The target is Immunity protein 74, a bacterial protein, and the sequence here may be just one domain of it. The site is made mostly of strands and loops, with a small contribution from a helix.

Target sequence: MKITGTSSYILIEVDNKVVKVQGELLVNGFAAYTDTMKNWEPPHEKEVIDSAMKQKIIQEALDYTKDFQFKIEFV

The binder is a 116-residue nanobody (VHH), which starts as: EVQLVESGGGLVQPGRSLTLSCAASGFTFSDKLMGWYRQAPGKQRELVAAILDGKAVYADSVKGRFTISRDNAKNSIYLQMNSLRPEDTALYYCAASENFLRFGYWGQGTQVTVSS

In silico complex, binder last:
Amino acid sequence: MKITGTSSYILIEVDNKVVKVQGELLVNGFAAYTDTMKNWEPPHEKEVIDSAMKQKIIQEALDYTKDFQFKIEFV
Amino acid sequence: EVQLVESGGGLVQPGRSLTLSCAASGFTFSDKLMGWYRQAPGKQRELVAAILDGKAVYADSVKGRFTISRDNAKNSIYLQMNSLRPEDTALYYCAASENFLRFGYWGQGTQVTVSS
């Protein structure tokens, strides 16, 4: 898994696919808006991220960032 | 090799102002989360302020008094410290991300002492 981003969104790479999640930078972390996790980024934009895949991505991201100074909170 | 060099610390009276500077080299500056941390004797290192893409966030204890800024042309961040208090006395560190939201590069620190 690879996570990058800006102050307003993150890019979560799982295998060969990337999802863009809108959010905001806060003093104690990044609040990621889970209702923005709809489709994979190009070239996989026709694939929908269903509820099961969304929860899998969220759990893997939480595990990946558990020792970061800025935590990702999925809201 | 990544280098972060702080400057601008010193001894000041309560209520006065200081500006800290951090010059960065050895990495692509413009896309990094940058921040200021401080550590007072006997205390844990704490976040003071951080900046990414021109969005700044602040610890509650300094909000309204301190301002972080970034100059990508000079590969530098700054901390404007106004209305300084004795409890702001600490060693101030510049930090840069090595991984998104994970700070991995640190400066040597610059001492700020606010005498009462």
């Amino acid at each position: 898994m690879k996570i990058t981003g800006t102050s307003s969104y993150i890019l979560i790479e799982v295998d060969n696919k990337v999802v863009k999640v809108q959010g905001e930078l806060l003093v104690n972390g990044f609040a990621a808006y889970t209702d923005t996790m709809k489709n994979w980024e190009p070239p996989h934009e026709k694939e929908v991220i269903d509820s099961a895949m969304k929860q899998k991505i969220i759990q893997e991201a939480l595990d990946y960032t558990k020792d970061f100074q800025f935590k990702i909170e999925f809201v | 090799e990544v280098q972060l060099v702080e400057s601008g610390g010193g001894l000041v009276q309560p209520g006065r102002s200081l500006t800290l500077s951090c010059a960065a080299s050895g990495f692509t500056f413009s896309d990094k989360l940058m921040g200021w941390y401080r550590q007072a004797p006997g205390k844990q290192r704490e976040l003071v302020a951080a900046i990414l893409d021109g969005k700044a966030v602040y610890a509650d204890s300094v909000k309204g008094r301190f301002t972080i800024s970034r100059d990508n042309a000079k590969n530098s961040i700054y901390l404007q410290m106004n209305s300084l208090r004795p409890e702001d006395t600490a060693l101030y560190y510049c930090a840069a991300s090595e991984n998104f939201l994970r700070f991995g590069y640190w400066g040597q620190g610059t001492q700020v002492t606010v005498s009462s």

The structures and binding outcomes below are all predictions from a modelled interface, not measurements.

In the starting complex, the binder's CDR3 loop sets Phe100 against target Ile3, Thr4, Gly5 and Ile10, while binder Leu101, Arg102 and Phe103 run along the target from Asp67 to Phe70. CDR2 covers target Thr6, Ser7 and Leu25 through Val27. Leu33 in CDR1 and Leu47 in the framework also meet target Phe70. Each variant is made from the running best and compared with it, and every substitution is in the binder.

Owing to asparagine in place of Arg102, the complex is predicted to be neither stronger nor weaker. This CDR3 arginine forms a salt bridge with target Asp67 and lies against target Phe68. Asparagine keeps only the Phe68 contact, which suggests the charge pair adds little. The starting design remains the running best.

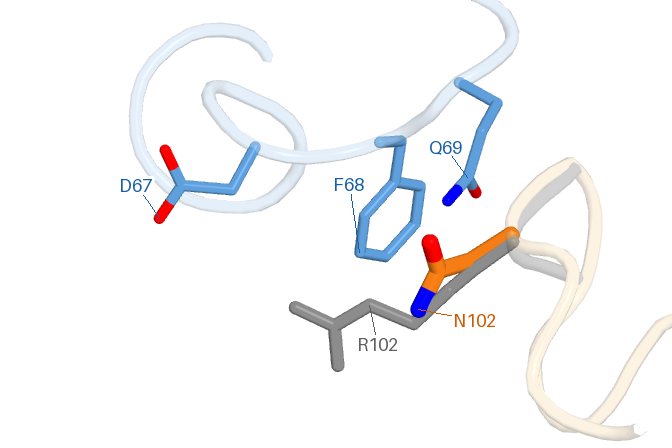
Asparagine (orange) in place of Arg102 (gray), with target Asp67, Phe68 and Gln69 (blue). The close-ups each come from a single predicted structure, whose polar contacts are dashed; the discussion ignores those that don't recur across predictions.

For glutamine in place of Arg102, the model expects binding to hold. The longer amide likewise rests on target Phe68 and gives up the bridge to Asp67. Salt bridges often barely repay the cost of taking their charges out of water, which may be the case here. The substitution is not kept.

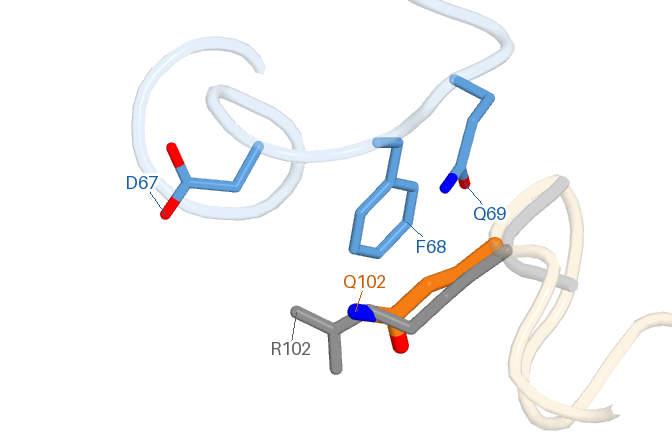
Glutamine in place of Arg102, with target Asp67, Phe68 and Gln69.

With glycine in place of Leu33, this binder is predicted to grip the target worse. The CDR1 leucine sits against target Phe70, and without it the model cannot place the binder reliably. Glycine removes a hydrophobic side chain and frees the backbone, and either could account for the loss. Leu33 stays.

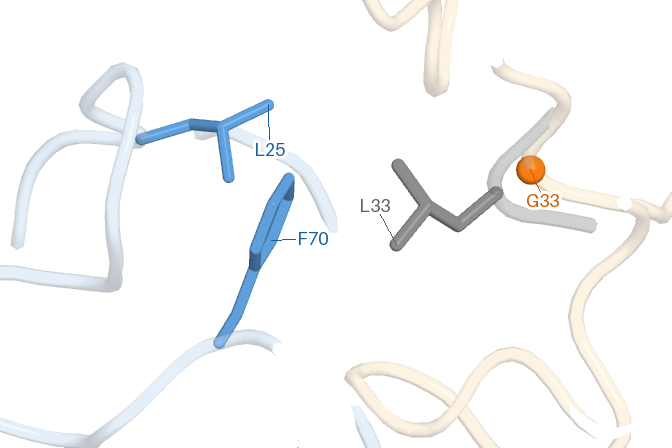
Glycine in place of Leu33, with target Leu25 and Phe70.

The complex formed by the target and the binder bearing alanine in place of Ser97, arginine in place of Asn99 and asparagine in place of Arg102 is predicted to be tighter than with the running best. All three lie in CDR3. Position 97 has no lasting target contact either way. Asn99 only grazes target Ile3, Tyr64 and Phe68, whereas Arg99 settles against the Phe68 ring. Asn102 again keeps Phe68 and loses Asp67. Since it is neutral alone, the gain probably involves position 97 or 99, though their shares cannot be separated. This variant becomes the running best.

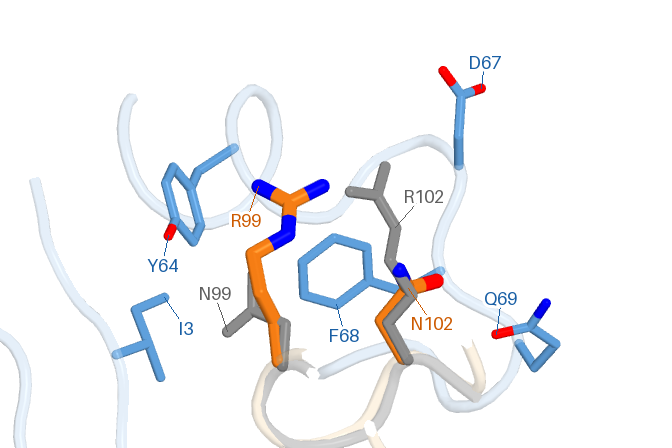
Asparagine in place of Arg102 and arginine in place of Asn99, with target Ile3, Tyr64, Asp67 and Phe68.

Owing to aspartate in place of Thr28, serine in place of Gly54 and asparagine in place of Arg99, the modelled complex weakens. Position 28 in CDR1 and position 54 in CDR2 make no steady contact before or after, while the restored Asn99 only brushes target Phe68. That makes position 99 a suspect, but the other substitutions could alter loop shape. None is carried forward.

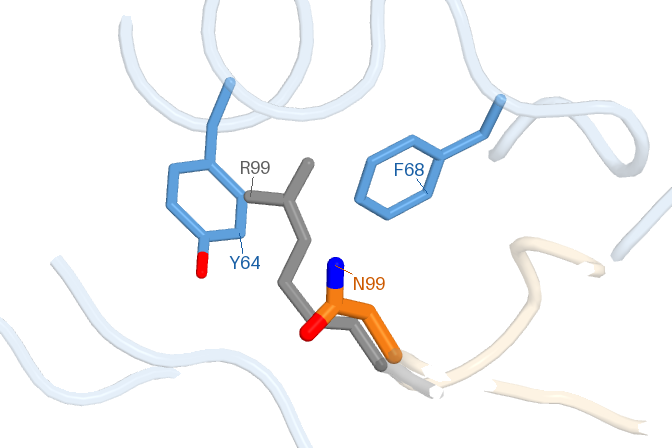
Asparagine in place of Arg99, with target Tyr64 and Phe68.

For phenylalanine in place of Leu52, phenylalanine in place of Leu101 and threonine in place of Asn102, the model expects binding to fall sharply. In the running best, CDR2's Leu52 touches target Thr6 and Ser7, and Asn102 touches target Phe68. Leu101 nestles against target Phe70 and Ile72, with a hydrogen bond between its backbone and that of Phe70. The variant has no dependable bound structure, so crowding by the new rings is only a guess. It is dropped.

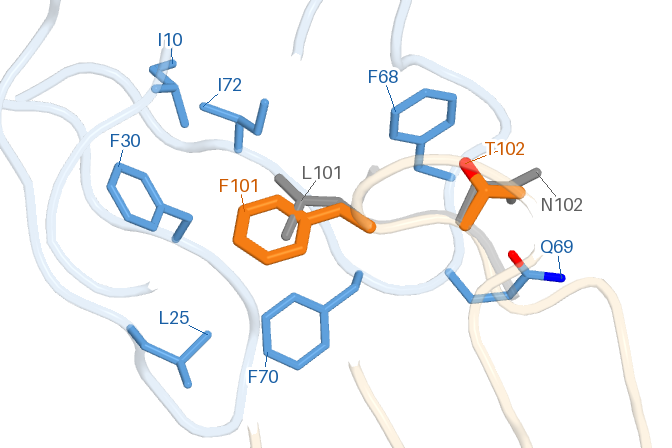
Phenylalanine in place of Leu101 and threonine in place of Asn102, with target Phe30, Phe68, Phe70 and Ile72.

With phenylalanine in place of Leu33, phenylalanine in place of Leu52 and glutamate in place of Asp53, this binder is expected to grip the target far worse. Phe33 keeps target Phe70 and adds Leu25, while Phe52 shifts from target Thr6 and Ser7 to Gly5 and Thr6. Asp53, in CDR2, lies against target Thr6 and hydrogen bonds to Ser7, including its backbone, but Glu53 merely skims Thr6. The extra methylene may carry the carboxylate past its partners, although the rings could also be responsible. The running best stands.

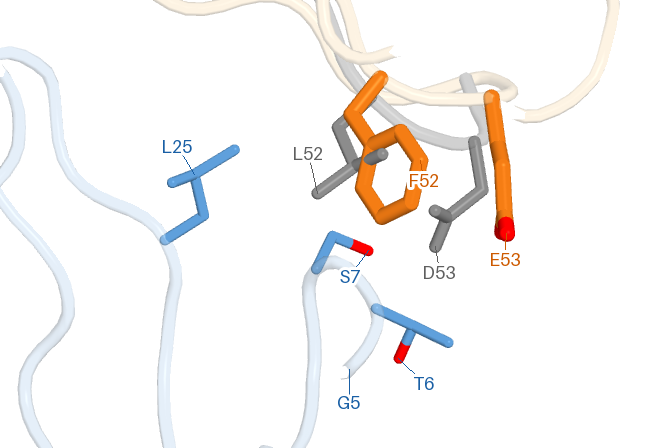
Phenylalanine in place of Leu52 and glutamate in place of Asp53, with target Gly5, Thr6, Ser7 and Leu25.

The complex formed by the target and the binder bearing asparagine in place of Leu52, serine in place of Phe100 and valine in place of Leu101 is predicted to be much looser than with the running best. No trustworthy arrangement emerges, so the new contacts are unknown. Serine cannot cover target Ile3, Thr4, Gly5 and Ile10 as a phenyl ring does, and the leucines facing target Thr6 and Phe70 are gone too. Lost hydrophobic burial is a plausible cause, and the variant is set aside.

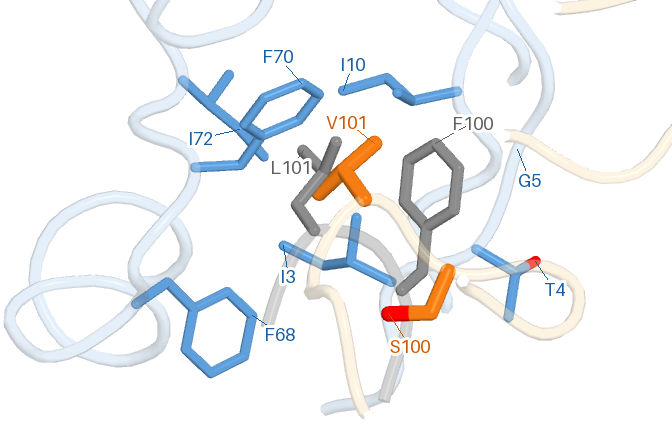
Valine in place of Leu101 and serine in place of Phe100, with target Ile3, Ile10, Phe70 and Ile72.

Owing to tyrosine in place of Asp53, tyrosine in place of Val57 and methionine in place of Tyr58, all in CDR2, the computed complex weakens. Tyr53 touches target Thr6, Ser7 and Leu25 but lacks the aspartate's hydrogen bonds. Tyr57 leaves the valine's patch, target Leu25 through Val27, for Phe70, and Met58 loses a faint contact with Val27. Elsewhere, binder Tyr37 gains a hydrogen bond to target Gln69, binder Leu47 trades Val27 for Gln69, and binder Leu52 trades Thr6 and Ser7 for Leu25. The binder appears to shift on the site, and these substitutions are not kept.

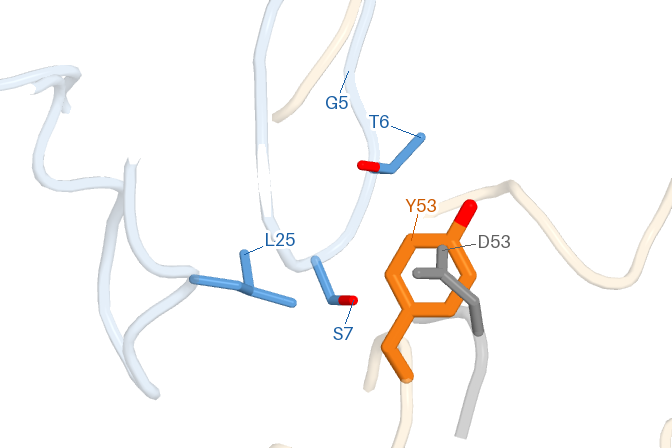
Tyrosine in place of Asp53, with target Gly5, Thr6, Ser7 and Leu25.

For glutamine in place of Leu52, threonine in place of Asp53 and tyrosine in place of Lys55, the model expects binding to fall steeply. Tyr55 keeps the CDR2 lysine's contact with target Ser7, adding Leu25 and a hydrogen bond to Glu24. However, Gln52 retains only target Thr6, Thr53 has no stable contact, and binder Phe100 loses target Ile3. The new interactions apparently cannot offset the losses, so the running best is unchanged.

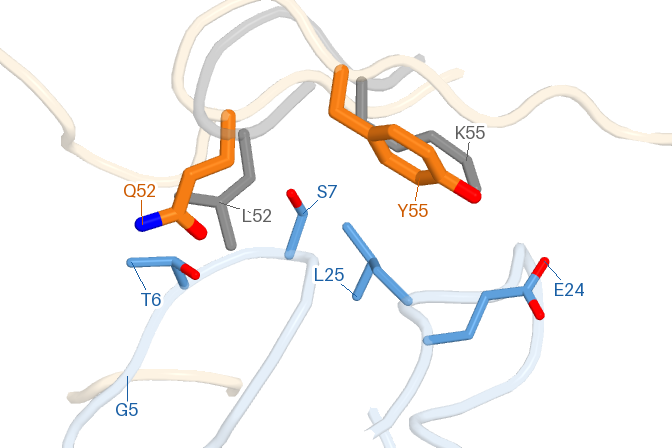
Glutamine in place of Leu52 and tyrosine in place of Lys55, with target Thr6, Ser7, Glu24 and Leu25.

With alanine in place of Leu33, valine in place of Ala59 and methionine in place of Phe100, this binder is predicted to grip the target much worse. Beforehand, Leu33 meets target Phe70, CDR2's Ala59 hardly reaches target Val27, and Phe100 covers the patch around target Ile3 and Ile10. Afterwards, the binder's placement is uncertain. All the replacements are nonpolar, which suggests that size and shape matter as well as hydrophobicity. None is retained.

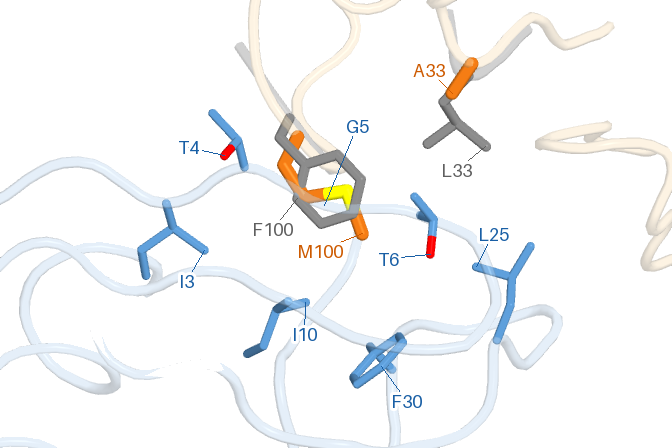
Methionine in place of Phe100 and alanine in place of Leu33, with target Ile3, Gly5, Ile10 and Leu25.

The complex formed by the target and the binder bearing serine in place of Val57 is expected to be far looser than with the running best. Valine spans target Leu25, Leu26 and Val27. Serine touches only Leu26, hydrogen bonding to its backbone, and binder Asp53 loses a hydrogen bond to target Ser7. Here the loss traces to a single substitution: a new polar bond seems a poor exchange for a snug nonpolar fit that may also steady CDR2. Val57 stays.

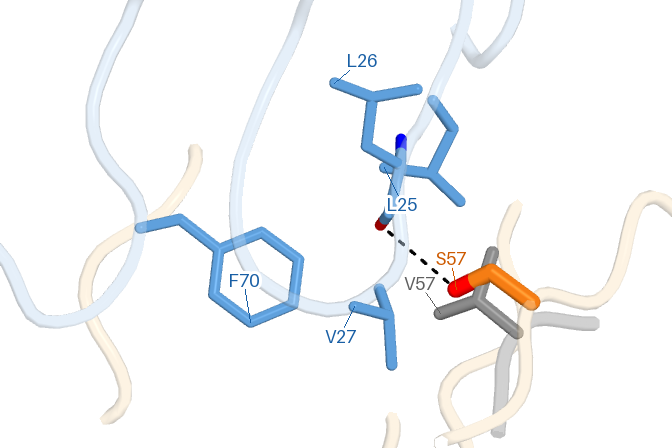
Serine in place of Val57, with target Leu25, Leu26, Val27 and Phe70.

Owing to methionine in place of Leu52, aspartate in place of Arg99 and phenylalanine in place of Leu101, the modelled complex weakens greatly. Met52 keeps target Thr6 but not Ser7, and Asp99 exchanges target Phe68 for a hydrogen bond to Tyr64. Phe101 reaches target Ile10 and Phe30 as well as Phe70 and Ile72, yet loses the backbone bond to Phe70. Binder Asp53 also loses a bond to Ser7. The larger ring may push the backbones apart, though its effect is not isolated. The variant is discarded.

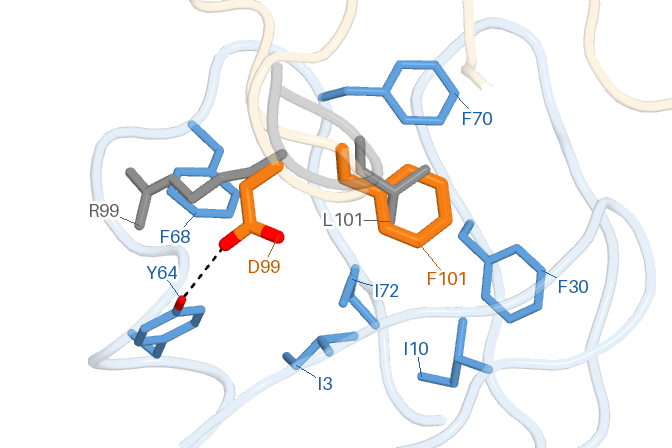
Phenylalanine in place of Leu101 and aspartate in place of Arg99, with target Phe30, Tyr64, Phe68 and Phe70.

For valine in place of Leu52, tyrosine in place of Val57 and histidine in place of Phe100, the model expects binding to drop a long way. The original residues cover the target around Thr6, Leu26 and Ile10, respectively. Histidine is more polar than phenylalanine and tyrosine much bulkier than valine, but without a reliable bound structure the contacts cannot show which matters. The running best carries on.

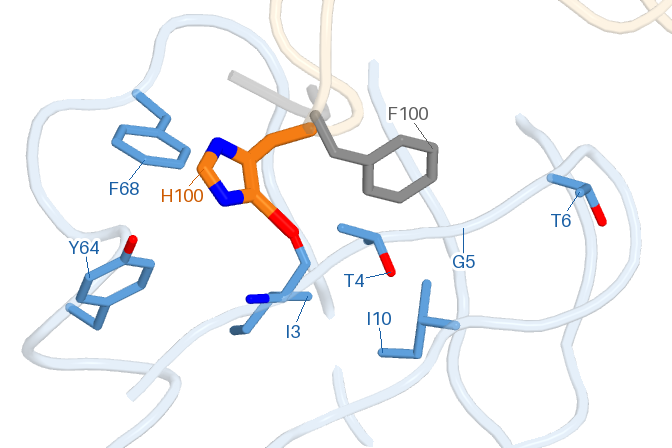
Histidine in place of Phe100, with target Ile3, Thr4, Gly5 and Ile10.

With leucine in place of Glu98, this binder is predicted to grip the target better. Neither side chain at this CDR3 position stays in touch with the target, but binder Leu33 gains a contact with target Leu25. The benefit looks indirect: replacing a charge with a nonpolar group may help the binder's loops settle, though the contacts do not establish how. This variant becomes the running best.

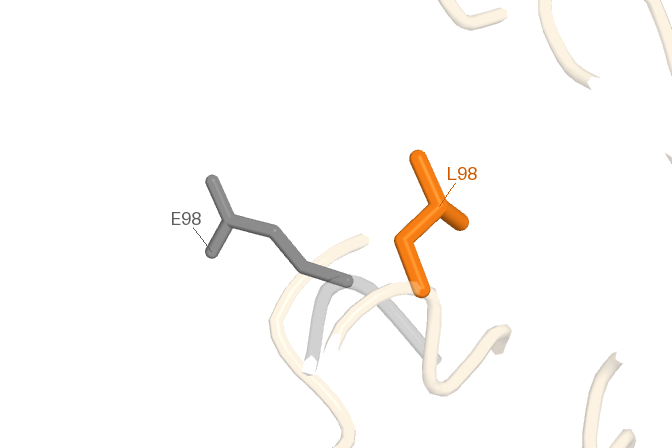
Leucine in place of Glu98, with no target residue near enough to draw.

The complex formed by the target and the binder bearing histidine in place of Lys55, phenylalanine in place of Val57 and tyrosine in place of Phe100 is predicted to be much looser than with the running best. His55 keeps target Ser7 but loses Leu25. Both new aromatic residues at 57 and 100 keep the old contacts, with Phe57 adding target Phe70 and Tyr100 adding Thr6 and a hydrogen bond to its backbone. Binder Leu52 gains target Leu25, but binder Leu33 loses it, binder Ala50 loses Phe70, and Asp53 loses a bond to Ser7. The added bulk may displace its neighbours, and the variant is not kept.

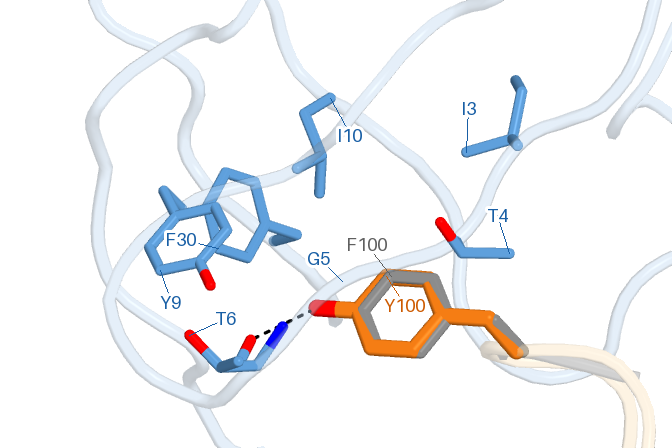
Tyrosine in place of Phe100, with target Ile3, Thr4, Gly5, Thr6 and Ile10.

Owing to proline in place of Arg99, the complex is predicted to change little in strength. In the running best, Arg99 lies against target Phe68 and now also hydrogen bonds to Tyr64, while proline only grazes Phe68. Those contacts may be dispensable, or proline may compensate by stiffening the loop. Either way, the earlier gain cannot simply be credited to arginine meeting Phe68. Arg99 is retained.

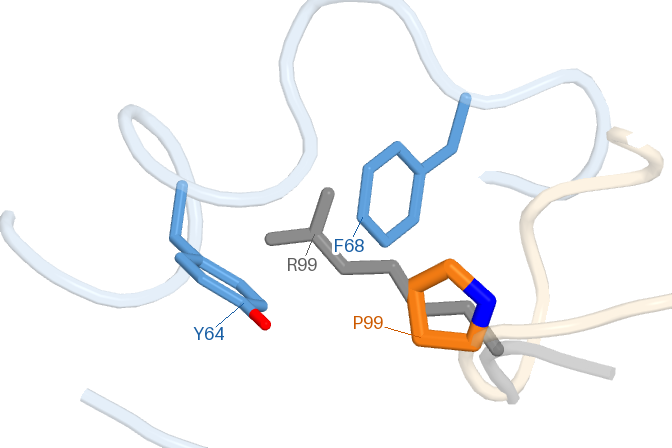
Proline in place of Arg99, with target Tyr64 and Phe68.

The best design overall carries alanine in place of Ser97, leucine in place of Glu98, arginine in place of Asn99 and asparagine in place of Arg102. It is predicted to bind far better than the start, with a confidently modelled interface.

Final sequence: EVQLVESGGGLVQPGRSLTLSCAASGFTFSDKLMGWYRQAPGKQRELVAAILDGKAVYADSVKGRFTISRDNAKNSIYLQMNSLRPEDTALYYCAAALRFLNFGYWGQGTQVTVSS

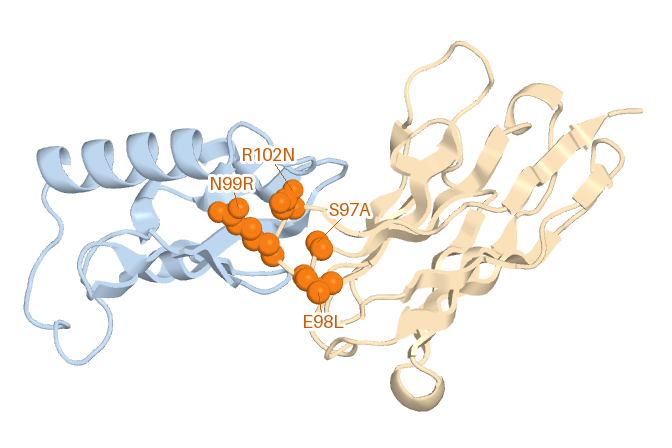
The whole final complex, with the target pale blue, the binder pale orange and the side chains that differ from the start as orange spheres.

For this target, the predictions favor a closely fitted hydrophobic interface. The clearest evidence, from single substitutions, supports a compact nonpolar valine at binder position 57 against target Leu25 through Val27, and a leucine at 33 against target Phe70. Combined substitutions suggest keeping binder Phe100 on the patch around target Ile3 and Ile10, Leu101 with its backbone paired to target Phe70, and Leu52 and the short, hydrogen-bonding Asp53 at target Thr6 and Ser7. Binder Leu47, Ala50 and Phe103 also surround Phe70, but no variant tests them.

The room for predicted improvement lies in CDR3 beside these anchors. Leucine is favored over glutamate at 98, arginine and proline do about equally well at 99, and a neutral amide serves as well as a salt bridge at 102. The predictions argue against stripping side chains from the hydrophobic anchors, making them polar, or fitting larger rings at 52, 57 and 101, even when such changes bring new contacts or hydrogen bonds.